A phenylalanine sits among valines, an isoleucine and an arginine on the strands of an EndoU domain-containing protein from Enterobacterales, with loops completing the site around it. That protein is our target, and the binder is a nanobody. Every structure and outcome here is computed, and none has been checked by experiment.

The target sequence: MLLTSKSPHPSQVWSTDKVVHAVGDIATAPDTQWFAQTGTGGVYTSKGKPANWVSYETRDGVRTRVVYQPATGKIVIAFPDNGPMPSSYKNIK

The starting nanobody: QVQLVETGGGLVQPGGSLRLSCTASGFTFSENVMTWYRQAPGKQRELVAVINSNGSTTNYTDSVRGRFTISRDNTKNMVYLQMNSLKPEDTAVYYCNVPESDSWGQGTQVTVSS

Here is the predicted structure of the unmutated complex.
């Protein structure tokens, strides 16, 4: 049953160290696909606030939503998320 | 203007249960990730639980996994935290939060003491 293998195994072994490693890999990988949650793809929004970039990337079978602020270098939030990405997010090339 | 109001905190014995509620307004609730954080005296605020916008995915910090359940009702703009098997280390002020817009409620005190 694929639903049980994905949920219990990756969720149950998501330690602080494993989460930090996966998120750090996603945030630094050159081929990570980023989308603009705020703004149009720049480091700042048109109003001058730090922009939020979002990615949905899979590591070790776990799809993770990562929200990152490139202007500050901070992760806003990251967690396993199999839900659909909102269609309003604009692709960043 | 974002408003978040937490209710449901209180004093409970170890092993007991509480259900926290958060009423949200001033933003499109159904499009936003919601979280619960907690802060114990003298400690930094820590993430407890997260729920995605439609409620299909939840996650928890390790210390509460299997004991706490986050849920949401997008028709009422409410998010909940069901807390079971409470321990003294769960004592904290609990906050509802919209992390992607950095919006916080005023918190509700949970005290677990024998």

Residues are numbered sequentially along each chain, not by an antibody scheme. Each mutant is compared with the template, the best design up to that point.

The binder's E100, in CDR3, forms a salt bridge with the target's R65, hydrogen bonds to its Q37 and, through the backbone, to its N52, and rests against Q37, V67 and I77. Does E100D increase predicted binding, decrease it or leave it unchanged? It decreases it, and the model cannot place the mutant reliably. Aspartate keeps the charge but is one carbon shorter, so it probably cannot reach the same partners.

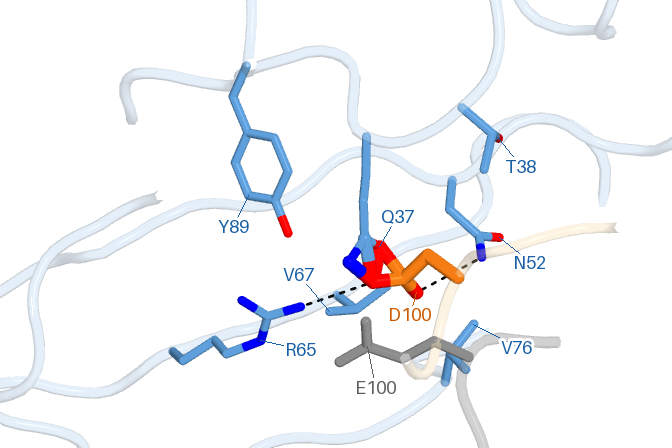
E100D near the target's Q37, R65 and V67, with the old side chain gray, the new one orange and target residues blue. In every panel, a dashed line is a polar contact in that particular model; the text goes by what most predictions agree on, which may be fewer bonds.

The binder has its own N52, in CDR2, which lies against the target's F79 and D81 and hydrogen bonds to D81. What is the net effect of N52L? A loss in predicted binding, with no dependable docking. Leucine is about the same size as asparagine but has nothing to donate to the carboxylate, which is the likely problem.

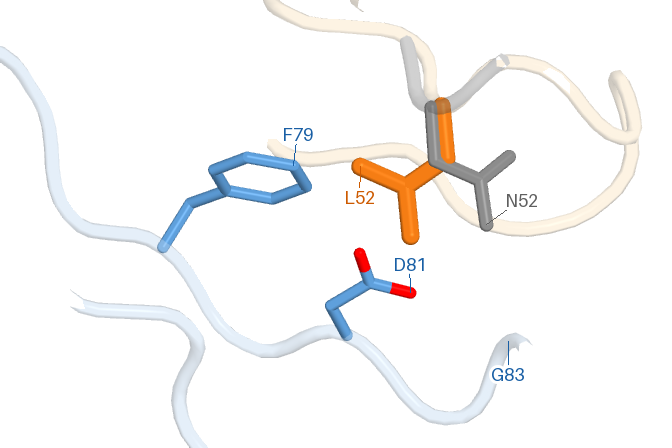
N52L laid onto the earlier design's pose, beside the target's F79, D81 and G83.

Consider N52I, which puts a branched hydrocarbon at that same contact with F79 and D81. Does it raise, lower or preserve predicted binding? It lowers it, and the placement is again uncertain. Any extra contact with the ring seems a poor trade for the hydrogen bond.

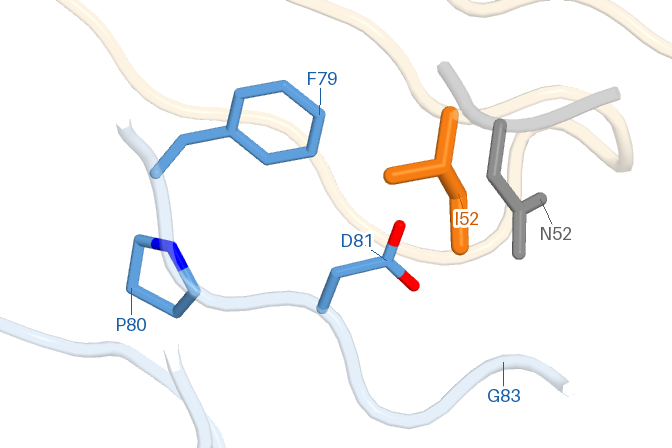
N52I with the target's F79, P80, D81 and G83.

Nearby in CDR2, N54 only grazes the target's P84. Should N54Y be a priority to make? Not particularly, as predicted binding is about the same. The tyrosine does settle against P84, the binder shifts, and its framework L47 meets the target's L2. Aromatic rings often pair well with proline, but these contacts bring no clear benefit, so we keep the starting template.

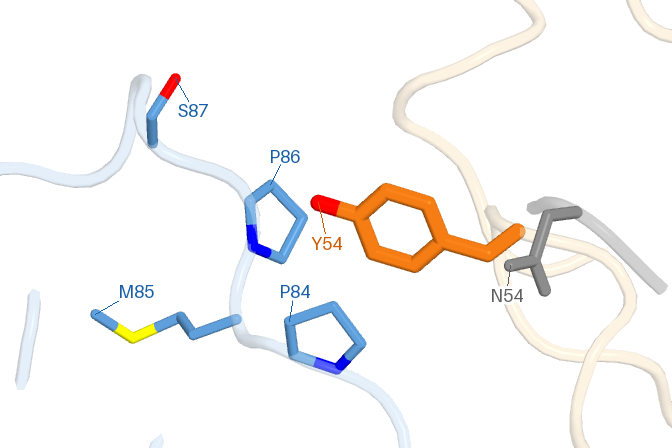
N54Y beside the target's loop from P84 to S87.

N52T+N59K changes both the binder's link to D81 and a CDR2 residue that rests on the target's P80. Is the pair beneficial, detrimental or neutral? Strongly detrimental in the prediction, which yields no trustworthy complex. Threonine may be too short to stand in for asparagine, but this mutant cannot separate the two swaps.

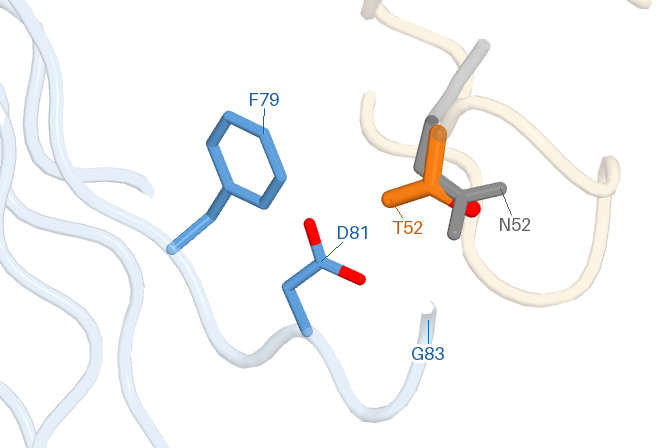
The N52T swap of the pair, with the target's F79, D81 and G83.

T35, in CDR1, makes only glancing contact with the target's I77. Does T35M improve the fit? No, predicted binding worsens and the binder finds no convincing position. There may be too little room for methionine, though the contacts do not settle it.

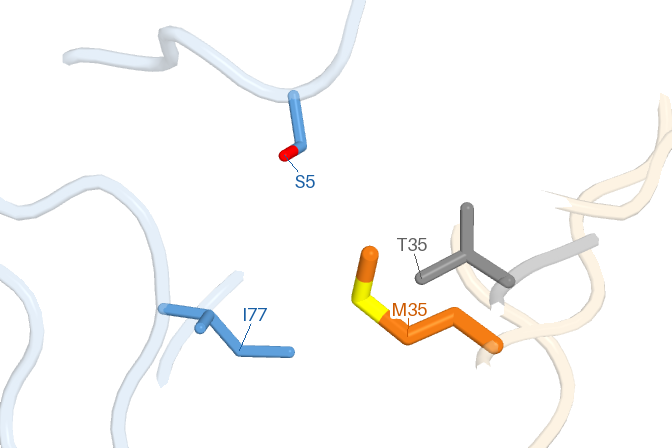
T35M near the target's S5 and I77.

Like the binder's N52, its T57 touches and hydrogen bonds to the target's D81, and it also bonds to the backbone of N82. Does N52V+T57L increase predicted binding, decrease it or leave it unchanged? It decreases it, leaving the docking unresolved. Together the swaps offer only hydrocarbon to a charged, polar patch, a plausible cause, although neither is tested alone.

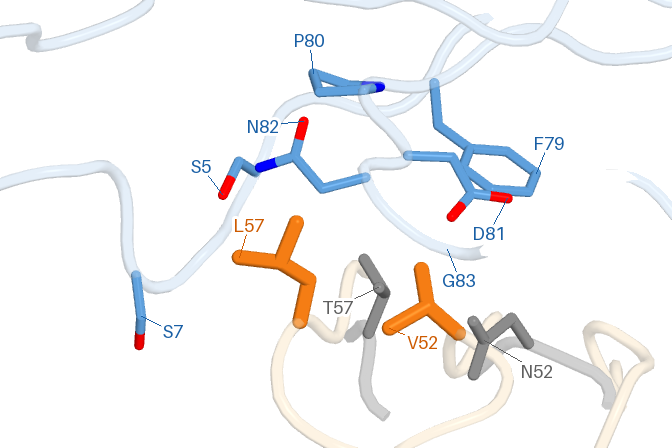
N52V+T57L with target residues including F79, D81 and N82.

In CDR2, S53 has no lasting contact with the target, while N59 lies on P80. What is the net effect of S53L+N59I? A gain in predicted binding, and this mutant becomes the template. The binder shifts, with L53 against the target's P86 and I59 against its L3, S5 and F79. The binder's T57 gives up its packing on D81 and its bond to the N82 backbone. Burying mostly nonpolar surface probably outweighs those losses, but we cannot say which swap does more.

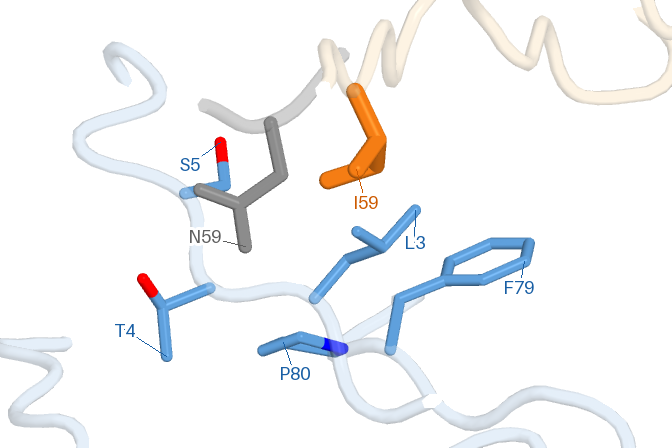
The N59I swap of the pair, with the target's L3, S5, F79 and P80.

In this template, the binder's N52 still touches and hydrogen bonds to D81. Does N52R raise, lower or preserve predicted binding? It lowers it sharply, and no reliable complex emerges. A salt bridge to D81 looks attractive on paper, but arginine is probably too long for a spot that asparagine already spans.

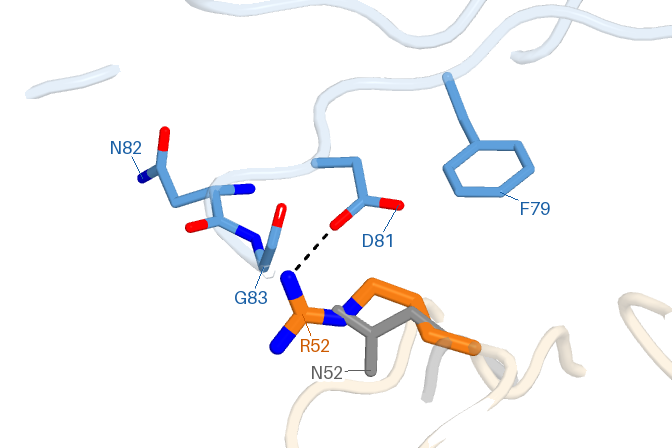
N52R with the target's F79, D81, N82 and G83.

Should we prioritize N52S, which puts a small hydroxyl at that D81 contact? No, predicted binding falls. Serine touches F79 but makes no bond to D81. The binder's L53 picks up the target's R65, and the binder's own R65 meets the target's K6, while its V33 loses R65 and its V50 loses F79. Being polar is apparently not enough without the right reach.

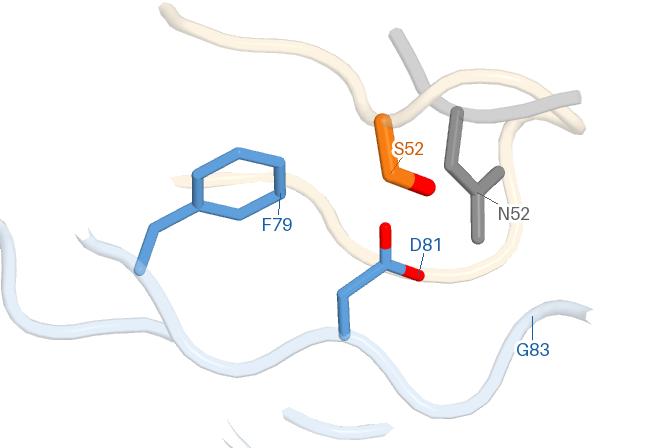
N52S with the target's F79, D81 and G83.

E31, in CDR1, leans on the target's P86 and hydrogen bonds to both the side chain and backbone of S87. Is E31S beneficial, detrimental or neutral? Beneficial, by prediction, so it joins S53L+N59I in the template. The binder shifts, and serine merely brushes the target's Y89. The lost bonds do not explain a gain; perhaps dropping a long, charged side chain lets the rest of the binder sit better.

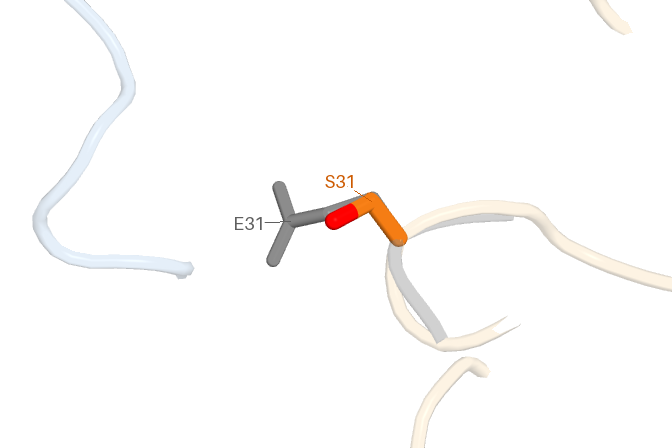
E31S, with the old binder laid onto the new pose and no target residue close enough to be drawn.

The binder's E100 still holds its salt bridge to the target's R65 and its contacts with Q37, N52, V67 and I77. Does E100Y improve the fit? No, predicted binding is far worse, and the model cannot settle on a complex. Tyrosine adds bulk and removes the charge. Taken with E100D, this suggests the site wants both the charge and the length of glutamate.

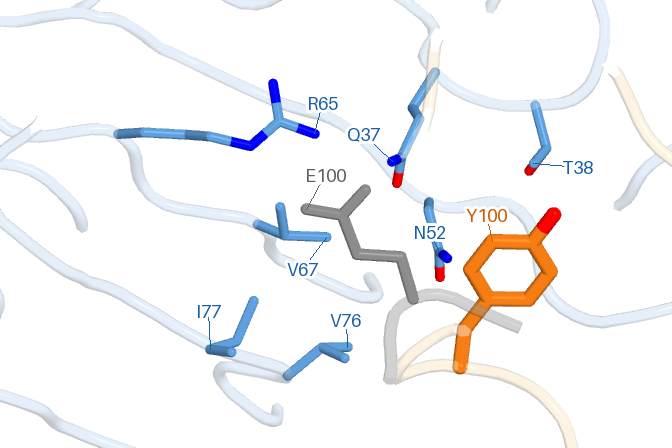
E100Y among target residues including Q37, R65, V67 and I77.

The binder's S31 just skims the target's Y89. Does S31N increase predicted binding, decrease it or leave it unchanged? It leaves it about unchanged, and serine stays. Asparagine comes lightly against the target's Q37, R65, P86, S88 and Y89, while the binder's V50 loses F79. Either small, neutral side chain seems acceptable here.

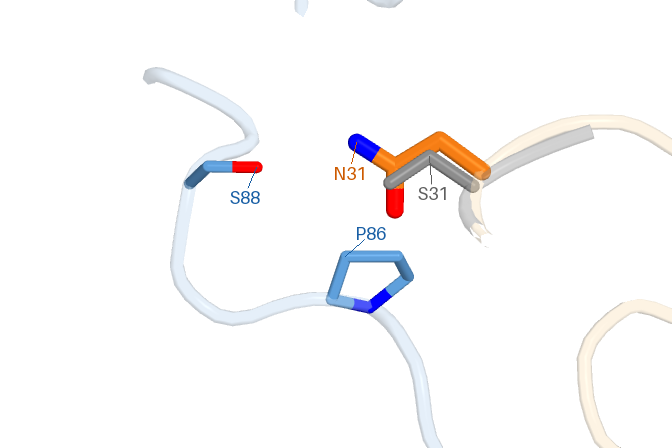
S31N near the target's P86 and S88.

What is the net effect of N52T alone, replacing the asparagine that lies on F79 and bonds to D81? A large loss in predicted binding, with no credible docking. Like serine, threonine probably holds its hydroxyl too close to the backbone. This swap could account for the N52T+N59K result, although that was on an earlier template.

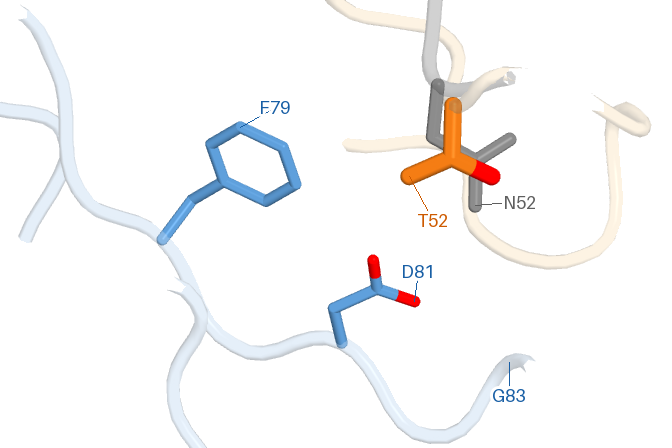
N52T with the target's F79, D81 and G83.

Consider S31D+V50T, which changes the light contact with Y89 and a CDR2 valine nestled against the target's L3 and F79. Does it raise, lower or preserve predicted binding? It lowers it greatly, and the binder's position becomes uncertain. One swap restores a negative charge at 31 and the other puts a hydroxyl against nonpolar side chains. Either could be responsible.

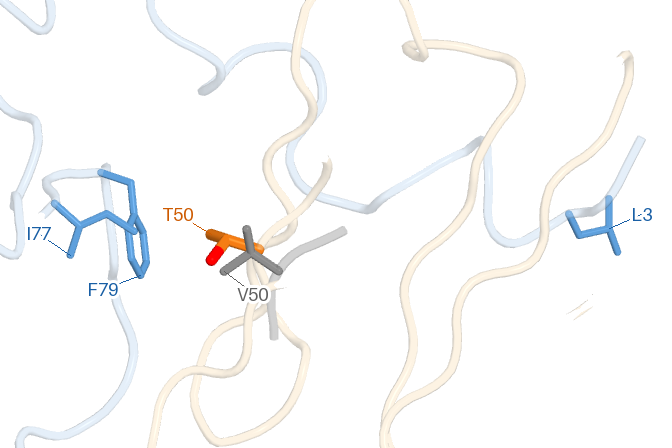
The V50T swap of the pair, with the target's L3, I77 and F79.

Should we prioritize V50I, which adds one carbon to that valine beside L3 and F79? Yes, predicted binding rises, and the swap enters the template. Isoleucine keeps F79 and trades L3 for the target's I77, and the binder's T57 regains its packing on D81. The larger side chain likely fills this hydrophobic patch more snugly.

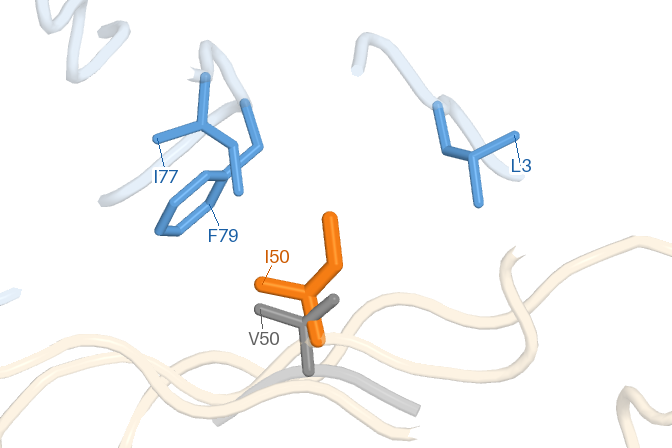
V50I with the target's L3, I77 and F79.

P99, in CDR3, sits on the target's I77. Is P99S beneficial, detrimental or neutral? It is predicted to be strongly detrimental. Serine leaves I77 and makes a backbone hydrogen bond to the target's Q37. The binder gains contacts from N54 to P84 and from E100 to V76, plus a salt bridge from D102 to K49, but its N52 no longer packs on F79, nor its E100 on Q37. Proline probably both covers I77 and holds the loop in shape for E100.

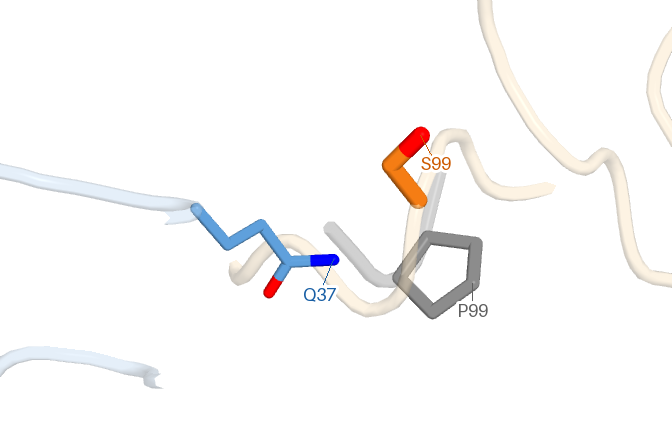
P99S, with the old binder laid onto the new pose, beside the target's Q37.

The best design is E31S+V50I+S53L+N59I, which has a confidently modelled interface and is predicted to bind far better than the starting nanobody.

Its sequence: QVQLVETGGGLVQPGGSLRLSCTASGFTFSSNVMTWYRQAPGKQRELVAIINLNGSTTIYTDSVRGRFTISRDNTKNMVYLQMNSLKPEDTAVYYCNVPESDSWGQGTQVTVSS

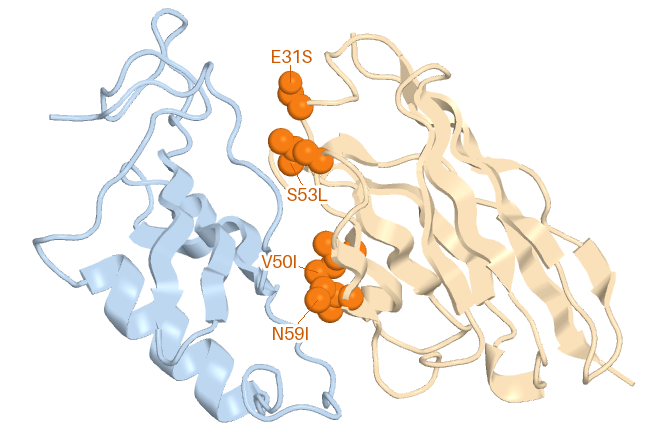
The whole final complex, with the target pale blue, the binder pale orange and the side chains that differ from the start as orange spheres.

So what does this target want? The predictions favor hydrophobic cover around its F79, I77 and L3, supplied by the binder's V33, L47, I50, I59 and P99, with L53 resting on the target's P86. They also favor two precise polar anchors: asparagine at binder position 52, joined by T57, for the target's D81, and glutamate at 100 for its R65 and Q37. Position 31 does best small and neutral, and tyrosine at 54 adds nothing clear.

The predictions argue against hydrophobic, hydroxyl or long basic replacements at 52, a shorter acid or an aromatic at 100, methionine at 35 and serine at 99. The favored approach is to fill out the nonpolar contacts while leaving both anchors as they are.